Researcher: The target is a DUF2470 domain-containing protein from Gemmatimonadota, possibly just one domain of it. Its site spans strands and loops, with aromatic side chains among charged ones.

Target sequence: MTTETTSALAPADVLAATRDFFLGDDRMVDAWVDTESDTHIAFCTFRGNLSVAAFPDPAGPDGTRIRVTTLREEGIVPRLLAYLALAHARPSNVGP

Starting 63-residue minibinder: SMAEKIIKILQPIFTALNKLVDKVEAAYAEEPSEELKKQIESIDSILEILEPIYLAAKEEIKN

The predicted pose of the binder on its target:
């Protein structure tokens, strides 16, 4: 299954947020890294695998195109995309 | 701990089995056969056996 969407985050920031989704302290998915590059990151789970590619999309409205490909982890995709949307909206520390 | 050793052993096994099932499914899509179908079912049966062992080990280190 391949799902495409767009983001206002730069490609590197999309990949960093994806890494945080799978490996961060508040993660809801037990995963480990399979492969990683400047343009993609691939994770494995005990059920399957999921990869995220992020690349510039200058013709698009937001500047970055995201491609999510998975076998057997389709249920994670909506949660990952929601996380990436929140990462776009999440400010850095705004307090003093 | 025993749970950490189990996880370290199982993660590369899951990685290899999931990659293997992807390759066999791709071969099946190109040229279907009963032998390839049985291979997919056998890999899935192994994954189903390993899943509760892995989840029990993960639960143990969470506590």
């Amino acid at each position: 299954m391949t799902t495409e969407t767009t983001s206002a985050l730069a490609p590197a920031d999309v990949l960093a947020a994806t890494r945080d989704f799978f490996l961060g302290d508040d993660r809801m998915v037990d995963a480990w890294v399979d492969t990683e590059s400047d343009t993609h990151i691939a994770f494995c789970t005990f059920r399957g695998n999921l990869s995220v590619a992020a690349f510039p999309d200058p013709a698009g409205p937001d500047g970055t195109r995201i491609r999510v490909t998975t076998l057997r982890e389709e249920g994670i995709v909506p949660r990952l995309l929601a996380y990436l949307a929140l990462a776009h909206a999440r400010p850095s520390n705004v307090g003093p | 701990s025993m749970a950490e050793k189990i996880i370290k052993i199982l993660q590369p096994i899951f990685t290899a089995l999931n990659k293997l099932v992807d390759k066999v499914e791709a071969a099946y899509a190109e040229e279907p056969s009963e032998e390839l179908k049985k291979q997919i079912e056998s890999i899935d049966s192994i994954l189903e056996i390993l899943e509760p062992i892995y989840l029990a080990a993960k639960e143990e280190i969470k506590n």

Modeller: Structures and outcomes here are all computed predictions, with nothing measured. The binder's first helix meets target strand residues Trp32, Asp34, Cys44, Asn49 and Leu71. Both helices reach the target's loops at Phe46 and Arg72, and the second also meets Asp30.

Researcher: Which binds more tightly, Q11F/Y54F or the starting design?

Modeller: The start, by a wide predicted margin, so it remains the incumbent, our best design so far. Binder Gln11 rests against target Trp32, while binder Tyr54 touches target Phe46 and hydrogen-bonds to Asp30. Phenylalanine lacks the hydroxyl for that bond, but the variant cannot be placed reliably, and neither change can be blamed alone.

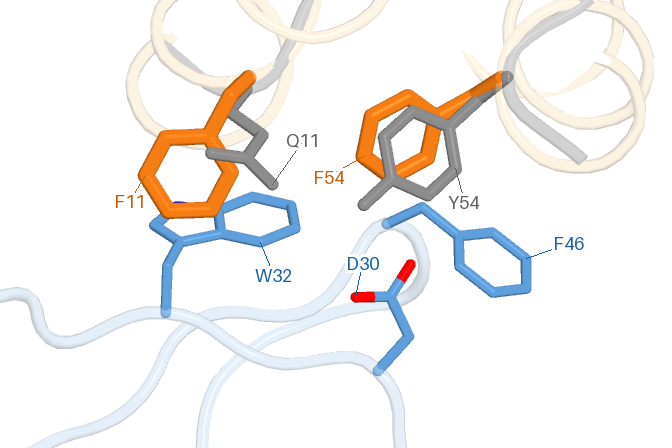
Q11F/Y54F is laid onto the earlier pose, with old side chains gray, new ones orange, and target Asp30, Trp32 and Phe46 blue. Each close-up shows one of several predicted models, with close polar atoms joined by dashes; some don't hold up in repeat predictions, and the text doesn't count them.

Researcher: Does Q11E alone leave binding better or worse?

Modeller: Far worse, in the prediction. No dependable binding arrangement emerges. Glutamate is about glutamine's size, so its charge may be unwelcome beside the ring of target Trp32.

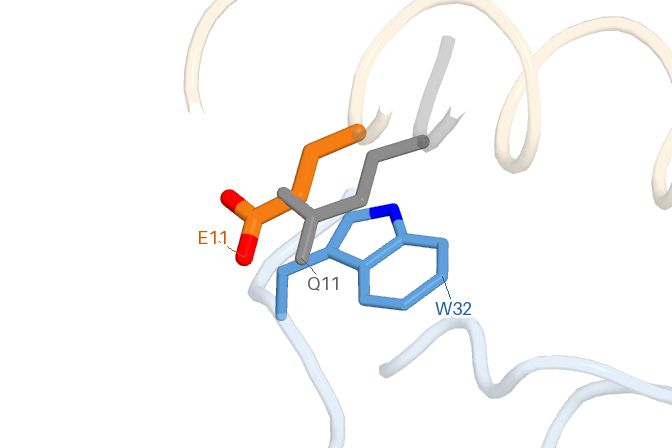
Q11E is shown beside target Trp32.

Researcher: How does N18R/E51R change affinity?

Modeller: It is predicted to lower it. Binder Asn18 hydrogen-bonds to the backbone of target Thr45 and lies against Gly48, while binder Glu51 touches target Phe46. Long, positive arginines may fit this loop poorly, though their placement is uncertain.

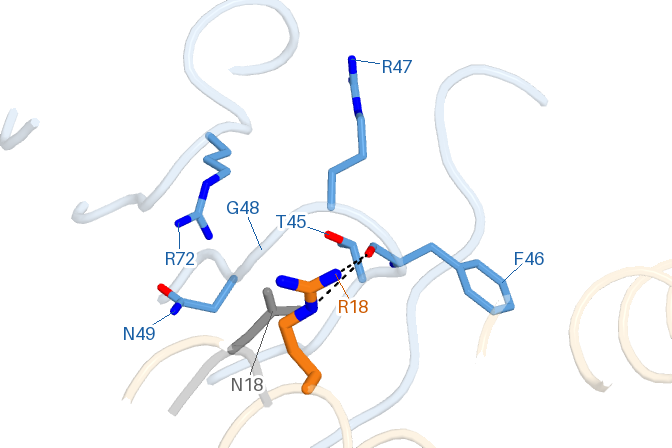
N18R is shown with target Thr45 through Asn49 and Arg72.

Researcher: I'm considering ordering F14W. Does it bind better or worse?

Modeller: Worse; predicted binding drops. Binder Phe14, on the first helix, contacts both target aromatics, Trp32 and Phe46. Tryptophan may be too bulky there, but there is no trustworthy pose to confirm it.

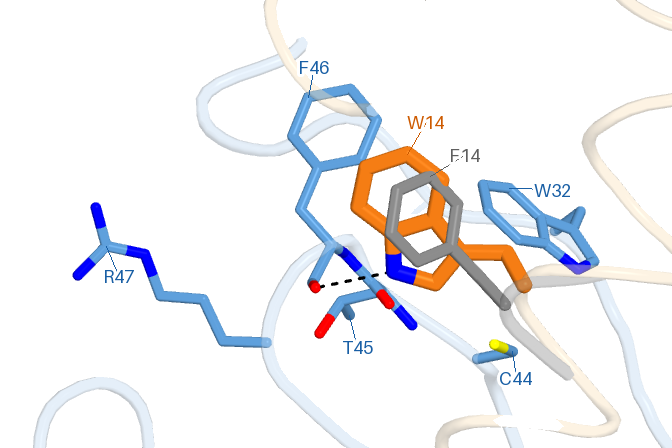
F14W is shown near target Trp32, Cys44 and Phe46.

Researcher: Does L47K weaken or strengthen the grip?

Modeller: It strengthens the predicted grip and becomes the incumbent. On the second helix, Leu47 only grazes target Phe46 and Arg72. Lysine lies against target Arg47 and hydrogen-bonds to the backbone there and at Phe46, while binder Asn18 gains a bond to the backbone of target Gly48. These bonds apparently outweigh the nearby like charge of target Arg72.

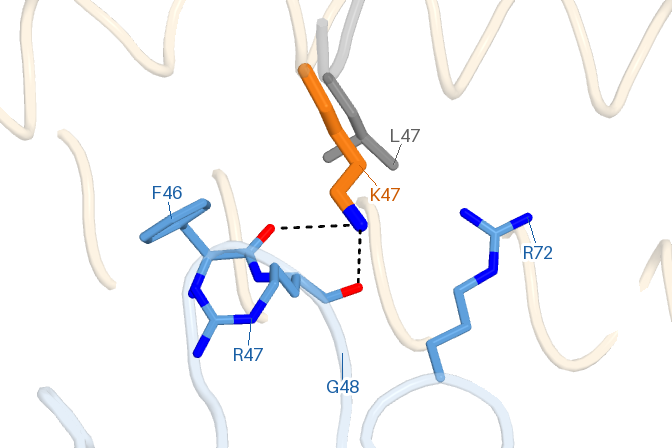
L47K is shown with target Phe46, Arg47, Gly48 and Arg72.

Researcher: After F14V, does the binder attach better?

Modeller: Yes, it is predicted to, and the change is kept. Valine still touches target Trp32 and Phe46, and binder Lys47 and Leu50 now reach Phe46 too. The smaller side chain may let the second helix settle closer.

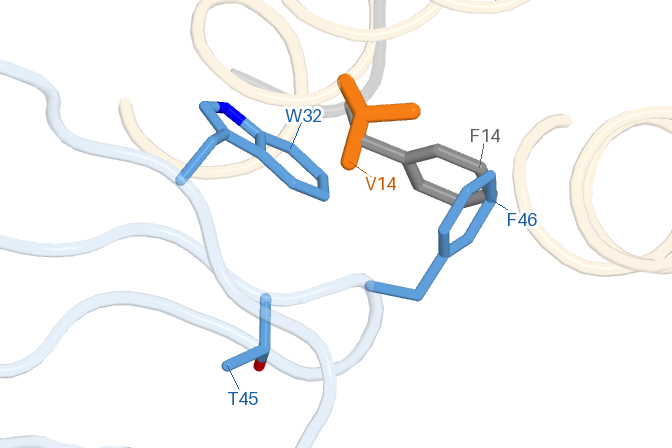
F14V is shown with target Trp32, Thr45 and Phe46.

Researcher: Which binds more tightly, V14L/E51F or the incumbent?

Modeller: The incumbent, as modelled. Binder Leu14 keeps target Trp32 but loses Phe46. Although binder Phe51 touches that ring, binder Leu50 and Tyr54 come off it, and Tyr54 stops packing against target Asp30. Either change could be disturbing the fit.

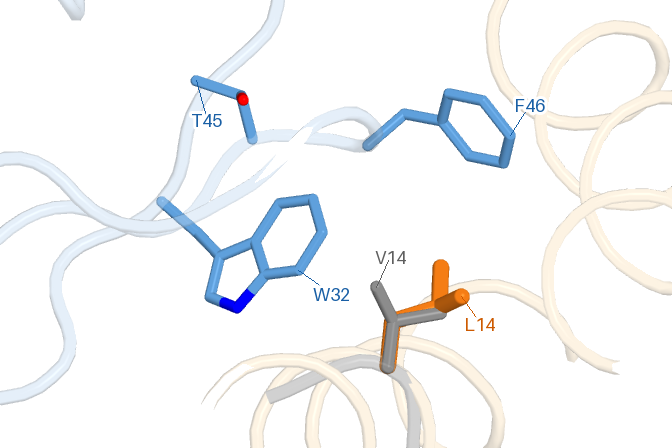
V14L is shown with target Trp32, Thr45 and Phe46.

Researcher: Is binding better or worse with Q11E/P52V?

Modeller: Predicted binding is worse. Binder Glu11 still touches target Trp32, and position 52 makes no lasting contact either way. Elsewhere, binder Val21 and Asp44 lose target Arg72, and binder Asn18 no longer nestles against target Gly48. Q11E is the likelier cause, given its earlier result alone.

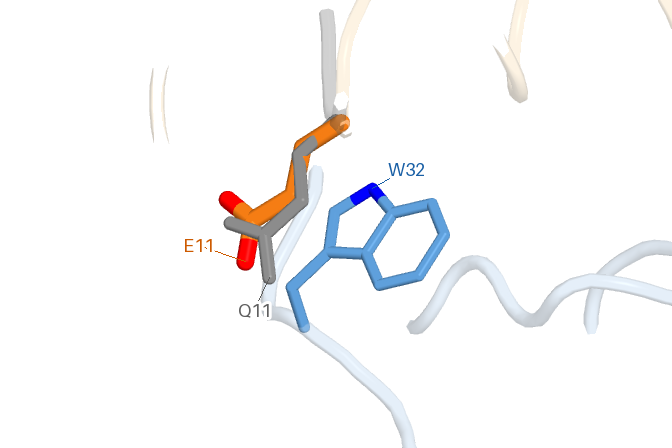
Q11E is shown next to target Trp32.

Researcher: What does N18Q/E51D do to affinity?

Modeller: Expected affinity falls sharply, and the binder has no reliable placement. Each change keeps its chemistry but alters reach. Glutamine may overshoot the backbone bonds to target Thr45 and Gly48, while aspartate offers less surface to target Phe46.

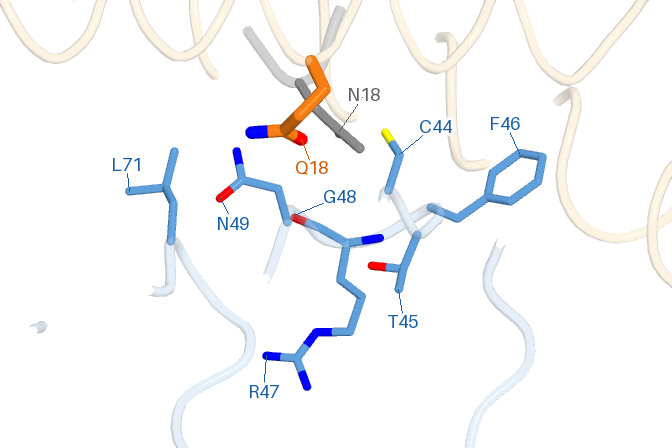
N18Q is shown with target Cys44 through Asn49 and Leu71.

Researcher: If I order V14T/D44L, should I expect better or worse binding?

Modeller: Far worse, by prediction. Binder Thr14 keeps both aromatic contacts but brings a hydroxyl into nonpolar surroundings. On the second helix, Leu44 gives up aspartate's salt bridge to target Arg72. Binder Asp22 picks up that arginine, apparently without making up the loss.

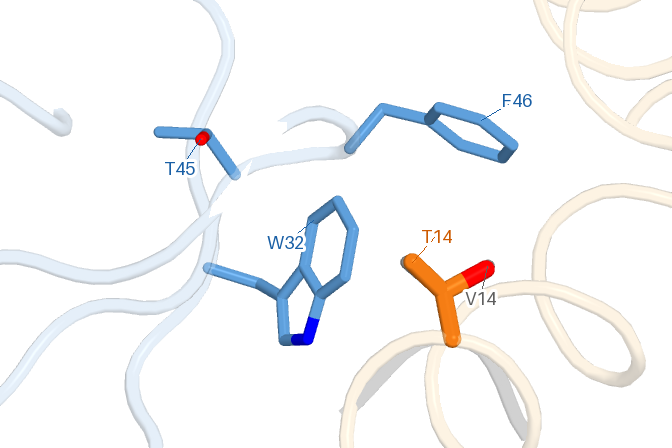
V14T is shown with target Trp32, Thr45 and Phe46.

Researcher: Does E51H/P52V loosen or tighten the grip?

Modeller: Neither; the computed grip is essentially unchanged, and the incumbent stays. Histidine takes over glutamate's contact with target Phe46, and binder Val52 has no steady partner. Binder Lys47 and Leu50 stop packing against Phe46, at no evident net cost.

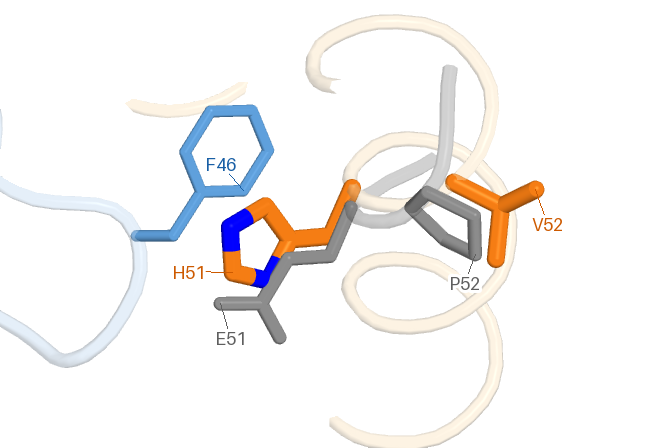
E51H/P52V is shown with target Phe46.

Researcher: Does the binder attach better after D22N?

Modeller: No, about as before in the prediction, so the change is not kept. Asp22, on the binder's first helix, hydrogen-bonds to target Asn49 and touches Leu71. Asparagine loses the bond and merely brushes Leu71, suggesting those contacts add little.

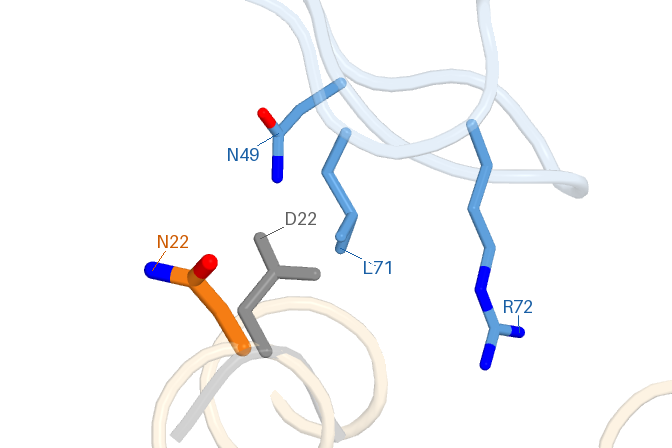
D22N is shown with target Asn49, Leu71 and Arg72.

Researcher: Between D22I/E51M and the incumbent, which binds more tightly?

Modeller: The incumbent is predicted to. Binder Ile22 and Met51 still touch target Leu71 and Phe46 respectively, but the Asn49 bond goes, and binder Val21 leaves target Arg72. Since D22N sheds that bond harmlessly, altered packing seems the better explanation.

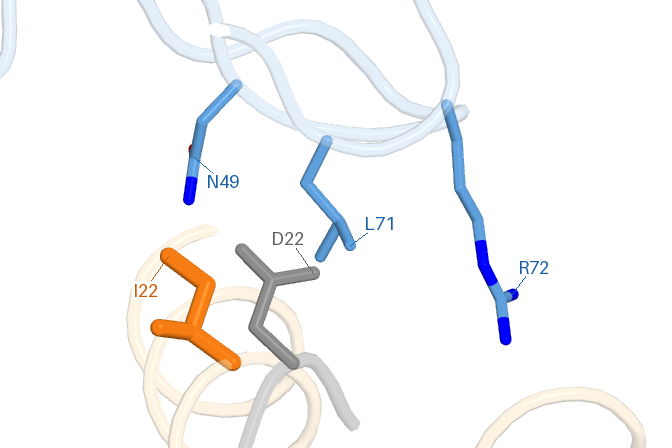
D22I is shown with target Asn49, Leu71 and Arg72.

Researcher: Tell me whether K19E/E51I binds better or worse.

Modeller: Worse, as computed. Lys19, on the binder's first helix, forms a salt bridge with target Asp34, and glutamate puts like charges together instead. That plausibly hurts, although binder Ile51, which still touches target Phe46, may contribute.

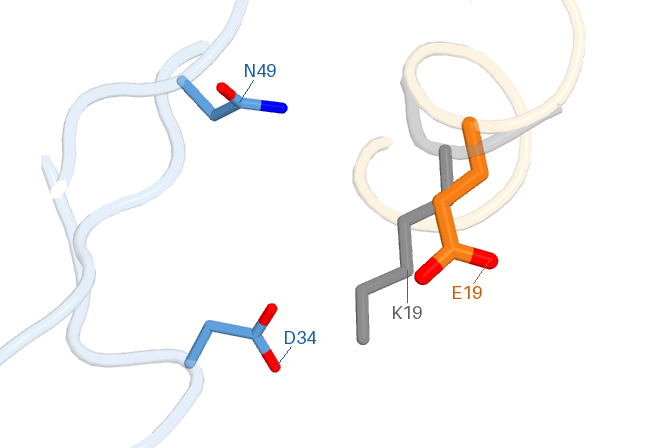
K19E is shown with target Asp34 and Asn49.

Researcher: How does I6T/E51Y affect affinity?

Modeller: It raises predicted affinity, and both changes carry forward. Position 6, on the first helix, has no steady target contact before or after. Binder Tyr51 offers target Phe46 an aromatic ring in place of an acid, plausibly a better match, but its share of the gain is not isolated. Binder Lys58 also loses its closeness to positive target Arg27.

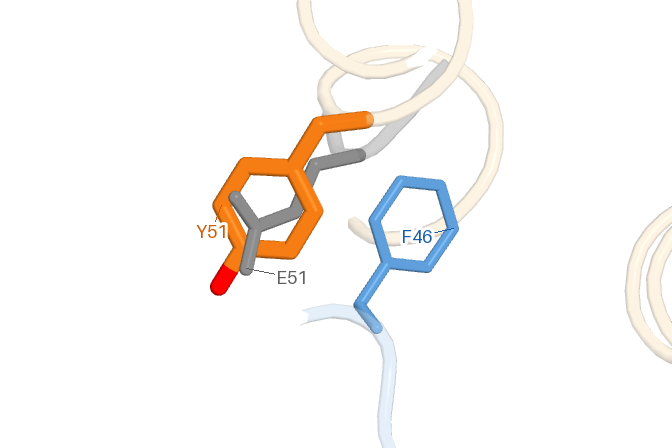
E51Y is shown beside target Phe46.

Researcher: I'm weighing an order for K47L. Is it better or worse?

Modeller: Worse; predicted binding drops steeply. The restored leucine hardly reaches target Phe46, and its side chain cannot bond to the backbone of Phe46 or Arg47. This single change supports the inference that lysine's bonds matter.

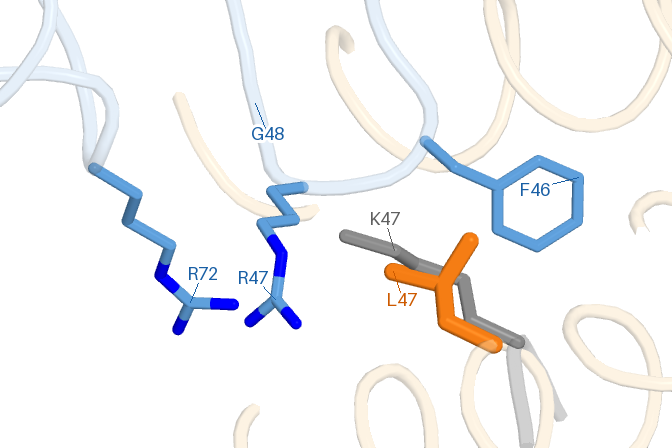
K47L is shown with target Phe46, Arg47, Gly48 and Arg72.

Researcher: Does V14I/D22G weaken or strengthen the grip?

Modeller: It greatly strengthens the modelled grip and becomes the incumbent. Binder Ile14 touches target Trp32 and Phe46, keeping valine's branching near the backbone with an extra carbon that may fill the space better. Binder Gly22 gives up target Asn49 and scarcely meets Leu71, and binder Lys58 is near target Arg27 again. The contacts neither explain so large a gain nor show which change supplies it.

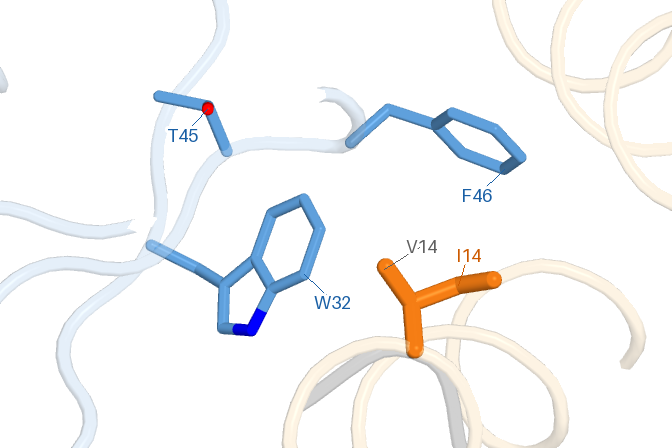
V14I is shown with target Trp32, Thr45 and Phe46.

Researcher: With D44Y/L50V, does it attach better than before?

Modeller: No, predicted attachment is far poorer, with no convincing pose. Tyrosine cannot reproduce binder Asp44's salt bridge to target Arg72, and valine may fall short of target Phe46, which binder Leu50 reaches. Either could matter.

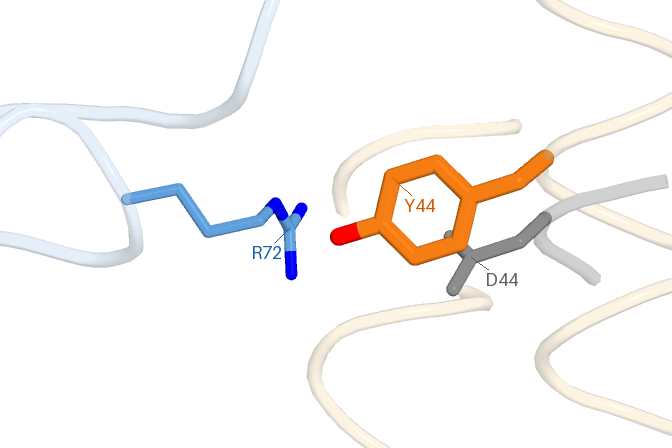
D44Y is shown beside target Arg72.

Researcher: Compare T15F/N18H with the incumbent: which binds more tightly?

Modeller: The incumbent, by a large computed margin. On the first helix, Phe15 still touches target Asp34 and Cys44 but loses threonine's hydrogen bond to Trp32. Binder His18 adds a backbone bond to target Phe46 and contact with Arg47. However, binder Lys47 loses its own bond to Phe46, and binder Lys19 its salt bridge. The larger residues may displace useful neighbours.

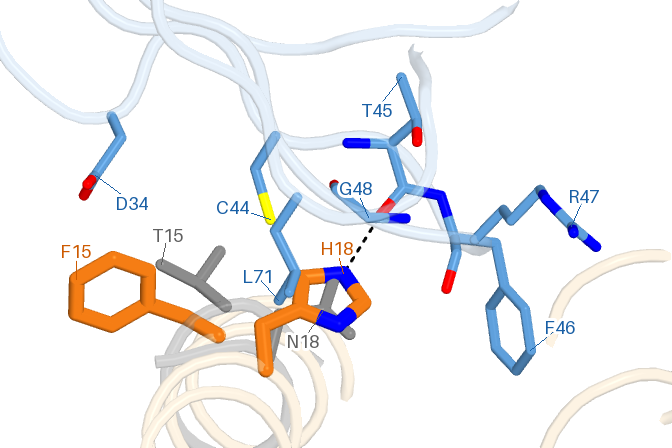
T15F/N18H is shown with target Asp34, Cys44 through Gly48, and Leu71.

Researcher: Which design is best overall?

Modeller: The one carrying I6T/F14I/D22G/L47K/E51Y. It is predicted to bind far better than the start, with a confidently modelled interface.

Final sequence: SMAEKTIKILQPIITALNKLVGKVEAAYAEEPSEELKKQIESIDSIKEILYPIYLAAKEEIKN

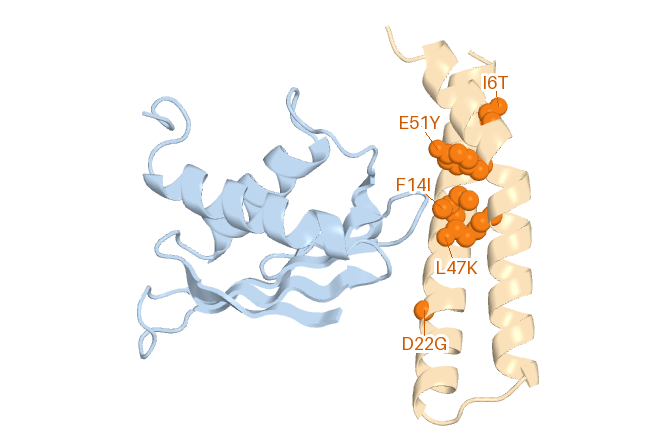
The whole complex shows the target in pale blue and the binder in pale orange, with side chains that differ from the start as orange spheres.

Researcher: What does this target want from a binder?

Modeller: The predictions favor a compact, branched, nonpolar residue at binder position 14, isoleucine or valine, against target Trp32 and Phe46. Neutral Gln11 and hydrogen-bonding Thr15 on the binder also meet Trp32, while its Leu50, Tyr51 and Tyr54 gather around Phe46. Binder Asn18 and Lys47 supply hydrogen bonds to the target's loop backbone.

Around this centre, the favored design pairs binder Lys19 with target Asp34, binder Glu25 and Asp44 with target Arg72, and binder Tyr54 and Lys58 with target Asp30. Binder position 22 appears not to need a side chain.

The predictions argue against glutamate at 11, tryptophan at 14 and leucine at 47. Less certainly, because those changes come in pairs, they also discourage enlarging 15 or 18, placing leucine or threonine at 14, and removing the salt bridges at 19 and 44.